Shaping a minibinder against a Rhodococcus STAS domain

The target, from a STAS domain-containing protein of Rhodococcus: MKTVLGARPTRRAPAEKPALFSWAVEPEHGRLSVDSAPAADGILVVRISGDIDVTTLPSFGSHLEEAIDERLPFVLDLTDVQFFCASALPVLEIMSARAHRLAVPWAVTGNNALRRPLTAMNMAAAIPFCTDLEDAFRLVAGGMRQGGRSA

The starting design, a 72-residue minibinder: MTVEEVRQKYLEYVEALKNEDFLEADRLYRIVVYDVDNEGDPEVQEIQDMAIEAGMEAYGELYYENYIKPNQ

Here is the predicted structure of the unmutated complex.
């Protein structure tokens, strides 16, 4: 287990996890189920289930930040997420900008819980949202071939 | 819900955001954006868009102050 698990985020390595979520509510029992596994072509799949609300937002943000900081191409699979709170939208935007700066190819797939607010805010250019997992893999694989650059 | 009722929940949502009552803000956001049955009404859709935008703006400022700014 010497790999990325012990690696700290290379950002200013905040003393805790925290400034990102200093306003988030400590949950009574808000929890996400998060599974991360390799898939074809060296692409990770990070699958999340549960509601993304202010009580689970720290877990959501921490796992997304960790995935990006591993610098491996990945798909964020939110197809089992039924509720996506307003406070999670800036997390996606900030982390998308981080992935872009670090040249990490990624995509997110989900259902109407995510699609609706992304559409309402015209965030499709900022957030690489795909309607299914196959399209998400194609988008990520395309980014790997381009060396992470935009068109 | 009527358009007036949706608008009242939106105003309560914005107030909850200002008061940093984020559990209440989430509860009201779910009502306004997810639980409304008359979403085909353009006026309801506009209120829903305003709620989504208000949340992004309020939380985006919090993220900027607490995450982005310290790393600059």
């Amino acid at each position: 287990m010497k790999t990325v698990l012990g690696a700290r985020p290379t950002r200013r390595a905040p003393a805790e996890k925290p400034a990102l979520f200093s306003w988030a509510v400590e949950p009574e029992h808000g929890r996400l189920s998060v599974d991360s596994a390799p898939a074809a072509d060296g692409i990770l799949v990070v699958r999340i289930s549960g509601d993304i609300d202010v009580t689970t937002l720290p877990s959501f943000g921490s796992h997304l930040e960790e995935a990006i900081d591993e610098r491996l191409p990945f798909v964020l699979d939110l197809t089992d997420v039924q509720f996506f709170c307003a406070s999670a939208l800036p997390v996606l935007e900030i982390m998308s900008a981080r992935a872009h700066r670090l040249a990490v190819p990624w995509a997110v797939t989900g259902n109407n819980a995510l699609r609706r607010p992304l559409t309402a805010m015209n965030m499709a250019a900022a957030i690489p949202f795909c309607t299914d997992l196959e399209d998400a893999f194609r988008l990520v694989a395309g980014g790997m071939r381009q060396g992470g650059r935009s068109a | 819900m009527t358009v007036e009722e949706v608008r009242q929940k939106y105003l309560e949502y914005v107030e909850a955001l200002k008061n940093e009552d984020f559990l209440e803000a989430d509860r009201l956001y779910r009502i306004v954006v997810y639980d409304v049955d008359n979403e085909g009404d353009p006026e309801v859709q506009e209120i829903q868009d305003m709620a989504i935008e208000a949340g992004m703006e309020a939380y985006g400022e919090l993220y900027y102050e607490n995450y982005i700014k310290p790393n600059q």

The target's site has a largely nonpolar stretch running from loop residues L20, F21 and W23 across helical P90 and I94 to M121. Nearby loops present V54, F83 and the acidic D51 and D53, while a helix supplies the basic R116. The binder meets this surface with its second and third helices.

All structures here are computed, and every verdict on binding comes from a prediction, not a measurement. Each trial makes replacements in the baseline, the best design so far, and is compared with it.

Q: What does Y63L do in the binder's third helix?

A: It is predicted to strengthen binding. The tyrosine lies against the target's L20, P90, V91 and I94. Leucine gives up V91, keeps the others and adds W23. These neighbors are all nonpolar, so a branched hydrocarbon probably suits them better than a ring tipped with a hydroxyl. Y63L enters the baseline.

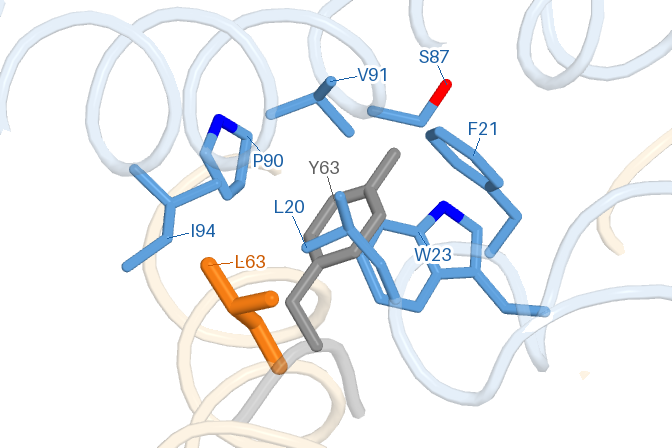
Y63L near the target's L20, W23, P90 and I94, with the old side chain gray, the new one orange and target residues blue. Here and below, any dashes link polar atoms that lie close in one sampled model; the description keeps to bonds found in a majority of the models.

Q: What about G60S, a turn earlier in that helix?

A: Predicted affinity stays about the same. Glycine only grazes the target's P90, whereas serine rests against it. Elsewhere, the binder's F22 gains the target's V54, but binder residues N66 and Y67 lose the target's S22 and I94, respectively. The gains and losses may cancel, and G60 stays.

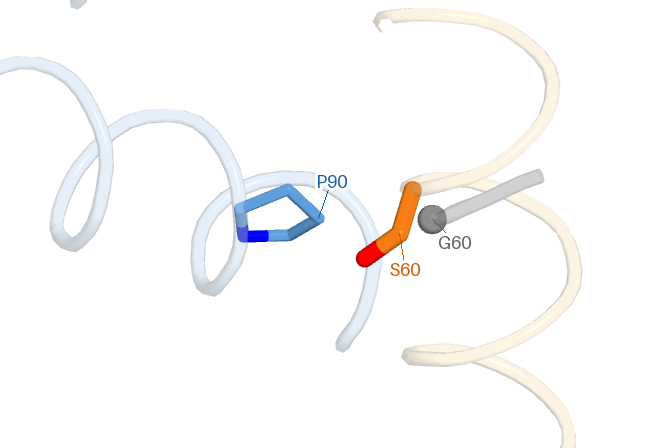
G60S beside the target's P90.

Q: How does Y59F, which removes a hydroxyl, fare?

A: This design is predicted to bind more tightly. Tyrosine contacts the target's W23, A86, S87 and P90. Phenylalanine keeps S87 but trades the rest for F21 and L57. Without a hydroxyl that needs a polar partner, the ring may settle more easily among these oily side chains. Y59F is carried forward.

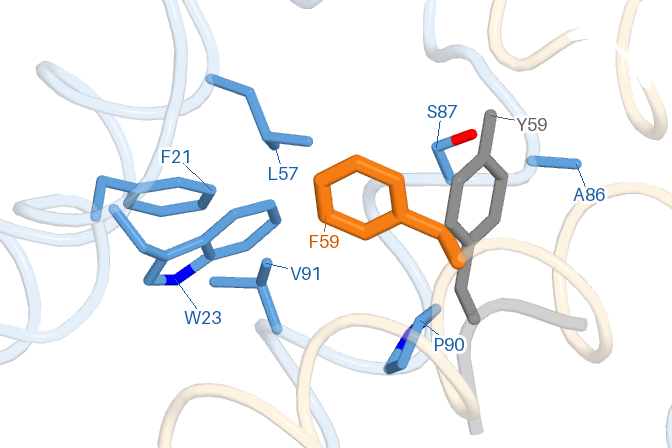
Y59F among the target's F21, W23, L57, S87 and P90.

Q: What happens with F22T, in the binder's second helix?

A: The replacement is expected to reduce affinity. Phenylalanine leans on the target's V54, while threonine only brushes V54 and V25. The binder's L23 also shifts from V54 to V25 on the target. A small polar residue probably covers this nonpolar spot less well, so F22 remains.

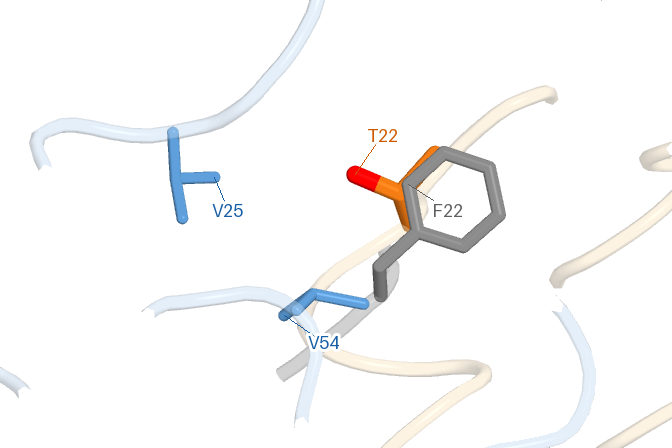
F22T near the target's V25 and V54.

Q: What does G60S do now that the baseline carries F59?

A: Again, predicted binding is essentially unchanged. Serine makes fuller contact with the target's P90 than glycine does, and the binder's Y34 gains a hydrogen bond to the backbone of target A113. These additions bring no clear benefit, and glycine is kept.

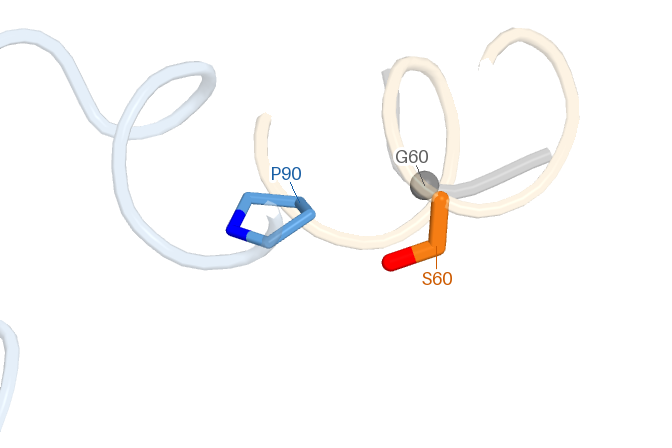
G60S and the target's P90, in the design carrying F59.

Q: What follows from making N38D and N66I together?

A: The pair is predicted to weaken binding. Binder position 38, in a loop, has no lasting target contact as either residue. At 66, asparagine sits against the target's W23, while isoleucine meets L20 instead. The binder's F59 also loses the target's F21. Disturbed packing in this corner could be the cause, but the replacements are not separated, and neither is kept.

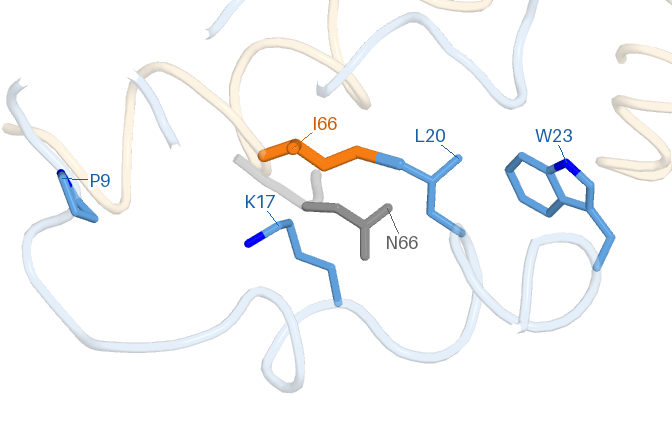
N66I with the target's P9, K17, L20 and W23.

Q: How does the design respond to Y29Q with F59M?

A: Together they are expected to enhance affinity. In the second helix, glutamine preserves the tyrosine's contacts with the target's F83, C85 and A86, and adds a hydrogen bond to the A86 backbone. Methionine at 59 keeps the target's F21 and S87 and exchanges L57 for P90. The backbone of binder G55 also gains a hydrogen bond to target S87.

An amide that can pair with exposed backbone and a flexible nonpolar chain both look well suited, though neither can be credited alone. Both join the baseline.

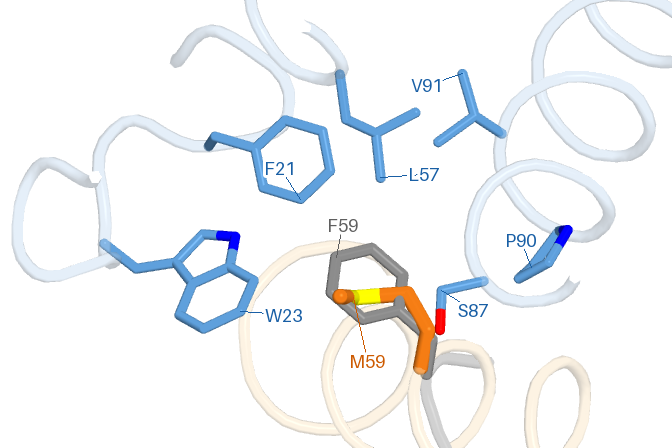
F59M among the target's F21, L57, S87 and P90.

Q: What if two binder aspartates change, through D26H and D49Y?

A: By the model, this design is far less likely to bind. In the baseline, D26 hydrogen bonds to the backbone of the target's V54 and touches F83, despite lying close to the like-charged D53. The binder's D49 forms a salt bridge with the target's R116.

The variant cannot be placed with confidence, so its contacts are unknown. Tyrosine cannot make that salt bridge and histidine may not fit as aspartate does, but either or both could be responsible. The aspartates stay.

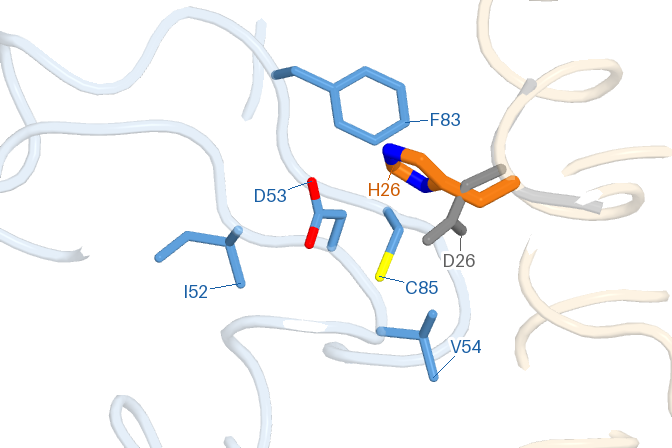
D26H near the target's D53, V54 and F83, with the variant laid onto the earlier design's pose.

Q: What is the effect of L63V?

A: Predicted binding becomes much weaker. In the current baseline, leucine reaches the target's L20, F21, W23, P90 and I94. Valine retains only I94, and the binder's N71 loses the target's P18. Although also nonpolar, valine seems too short to span this patch. L63 is retained.

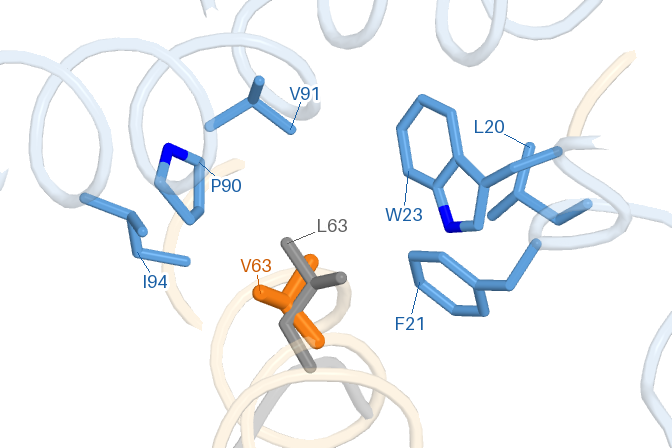
L63V amid the target's L20, F21, W23, P90 and I94.

Q: How about N38Q, in the binder's loop?

A: It makes little difference to expected affinity. Asparagine skims the target's R116, and glutamine has no persistent target contact. The binder's F22 and M59 pick up the target's L5 without evident benefit. Position 38 appears peripheral, and the baseline is unchanged.

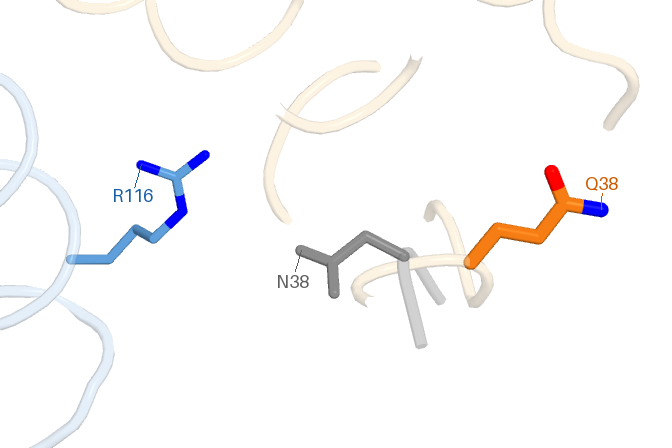
N38Q near the target's R116.

Q: What comes of Q45D, in the third helix?

A: The design is predicted to bind about as well as before. Glutamine hardly reaches the target's R116, while aspartate forms a salt bridge with it. The binder's Q48 and D49 already engage that arginine, so another partner may add little. Q45 stays.

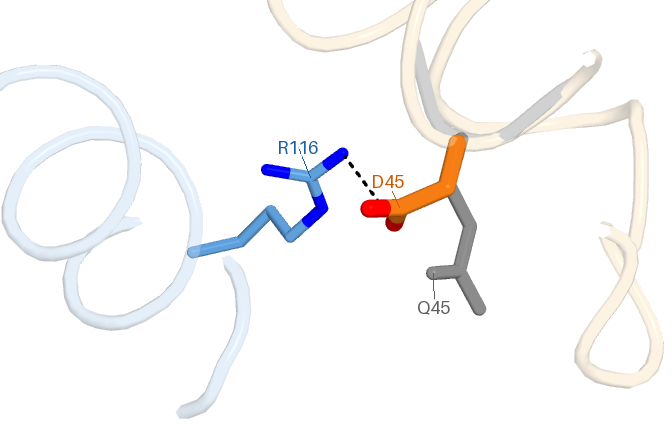
Q45D beside the target's R116.

Q: What do F22L and R30S do together in the second helix?

A: They are expected to reduce affinity sharply. Leucine keeps the phenylalanine's contact with the target's V54. Serine still touches the target's F83, but the arginine's salt bridges to D51 and D53 disappear. Losing the positive charge opposite that acidic loop is the likelier cause, although a contribution from F22L cannot be excluded. Neither is adopted.

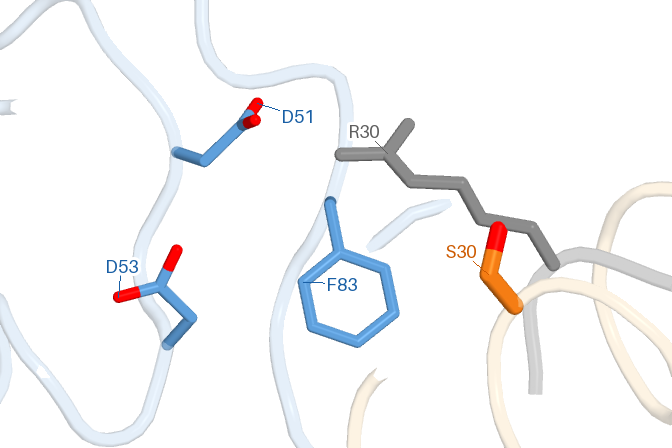
R30S facing the target's D51, D53 and F83.

Q: How does Q45F combined with M56Q turn out?

A: Predicted binding holds roughly level. Phenylalanine at 45 lies along the target's R116, which glutamine scarcely touches. Glutamine at 56 maintains the methionine's contacts with the target's L89, P90, M121 and M123, and adds a hydrogen bond to E93. The new contacts might offset the cost of a polar group in nonpolar surroundings, or both replacements might be neutral. Neither is carried forward.

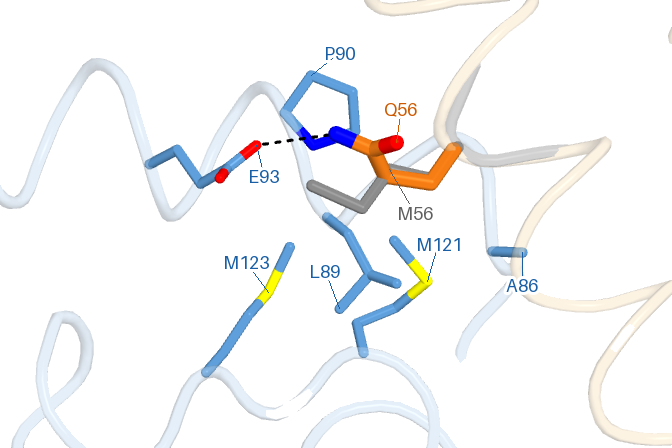
M56Q among the target's L89, P90, E93, M121 and M123.

Q: What happens with I68M, near the end of the third helix?

A: This variant is predicted to bind more weakly. Both side chains contact the target's I94, though the binder's N71 loses the target's P18. Stiffer, branched isoleucine may hold this end in place better, but the contacts do not clearly explain the result. I68 remains.

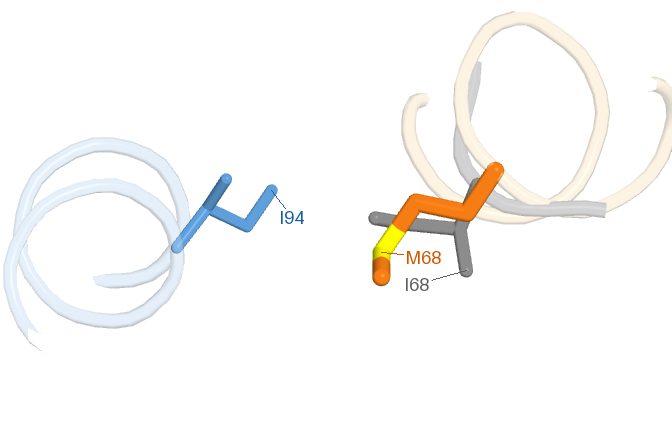
I68M next to the target's I94.

Q: What does A51V do in the middle of that helix?

A: Expected affinity hardly moves. Alanine and valine alike only brush the target's A86. Binder Q29 and Q45 gain hydrogen bonds to target F84 and R116, respectively, while binder G55 loses its bond to target S87. The extra bulk seems to find little to cover, and A51 stays.

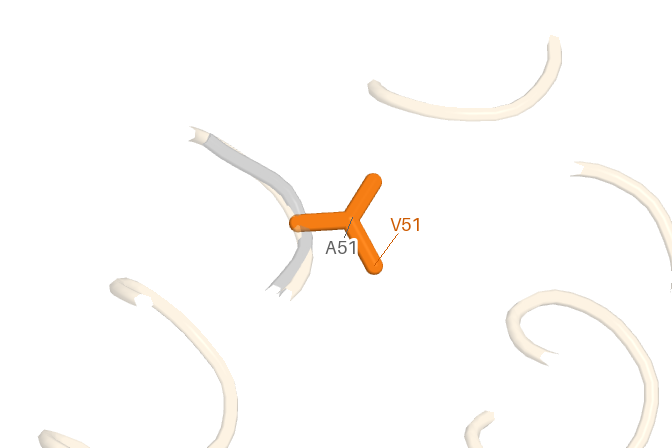
A51V, with no target residue close enough to be drawn.

Q: And how does L63A compare with the baseline?

A: It is much less likely to bind, by the model. Where leucine spans the target's L20, F21, W23, P90 and I94, alanine only skims P90, V91 and I94. The whole binder shifts: its R30 loses the salt bridge to target D53, its M59 loses target F21, and its N66 loses target W23. As with valine, a shorter side chain appears to leave the patch underfilled. L63 is kept.

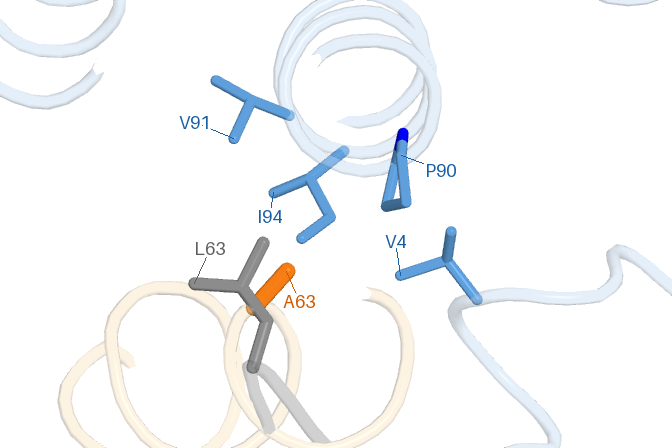
L63A near the target's P90, V91 and I94, with the old binder laid onto the new pose.

Q: What results from pairing D26E with M56R?

A: Affinity is expected to fall. Glutamate at 26 keeps the hydrogen bond to the target's V54 backbone and remains near D53, but no longer nestles against V54. Arginine at 56 keeps the methionine's contacts and adds a salt bridge to the target's E93. Meanwhile, binder Q29 loses target F83 and C85, and binder Y34 loses its hydrogen bond to target A113.

The longer acid may unsettle the second helix, or the arginine's charge may sit poorly among nonpolar neighbors. The trial cannot distinguish these, and neither replacement is kept.

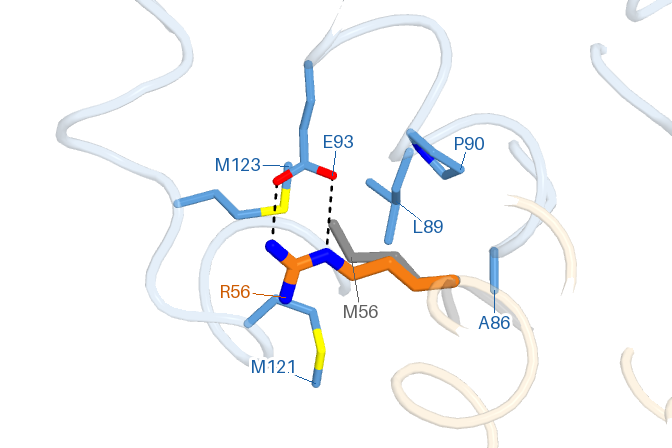
M56R among the target's L89, P90, E93, M121 and M123.

The best design overall carries Y29Q, Y59M (by way of phenylalanine) and Y63L. Its interface is modelled with confidence, and it is predicted to bind far more tightly than the starting design.

Its sequence: MTVEEVRQKYLEYVEALKNEDFLEADRLQRIVVYDVDNEGDPEVQEIQDMAIEAGMEAMGELLYENYIKPNQ

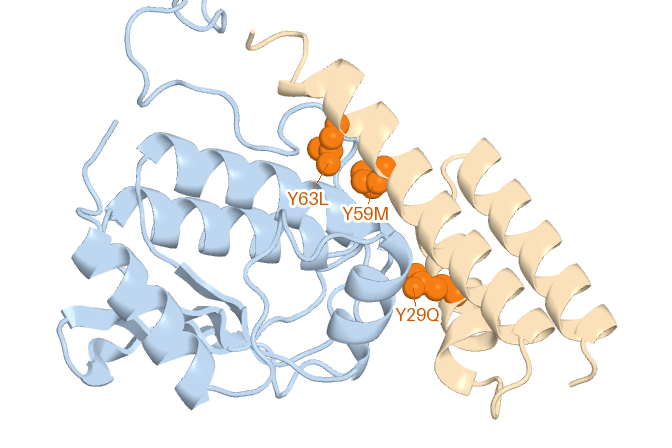
The final complex, with the target pale blue, the binder pale orange and side chains that differ from the start as orange spheres.

What the predictions favor most clearly is a well-sized nonpolar side chain at binder position 63, facing the target's L20, F21, W23, P90 and I94. Leucine does better than tyrosine and far better than valine or alanine. Binder position 59 also favors a nonpolar residue, either phenylalanine or, alongside Q29, methionine. The predictions prefer the binder's F22 to threonine against target V54, and its I68 to methionine against target I94. Binder I52 and M56 cover the area around the target's M121.

The favored design also has well-placed polar partners: binder R30 for the target's D51 and D53, D49 for its R116, and D26, Q29 and Y34 for its loop or helix backbone. Support for these comes from modelled contacts and paired replacements, so their individual worth is uncertain.

The predictions argue against shrinking position 63 and counsel caution in disturbing D26, R30 or D49. They show no clear reward for the changes tried at binder positions 38, 45, 51 and 60, and a new salt bridge to the target's R116 or E93 does not guarantee a better design.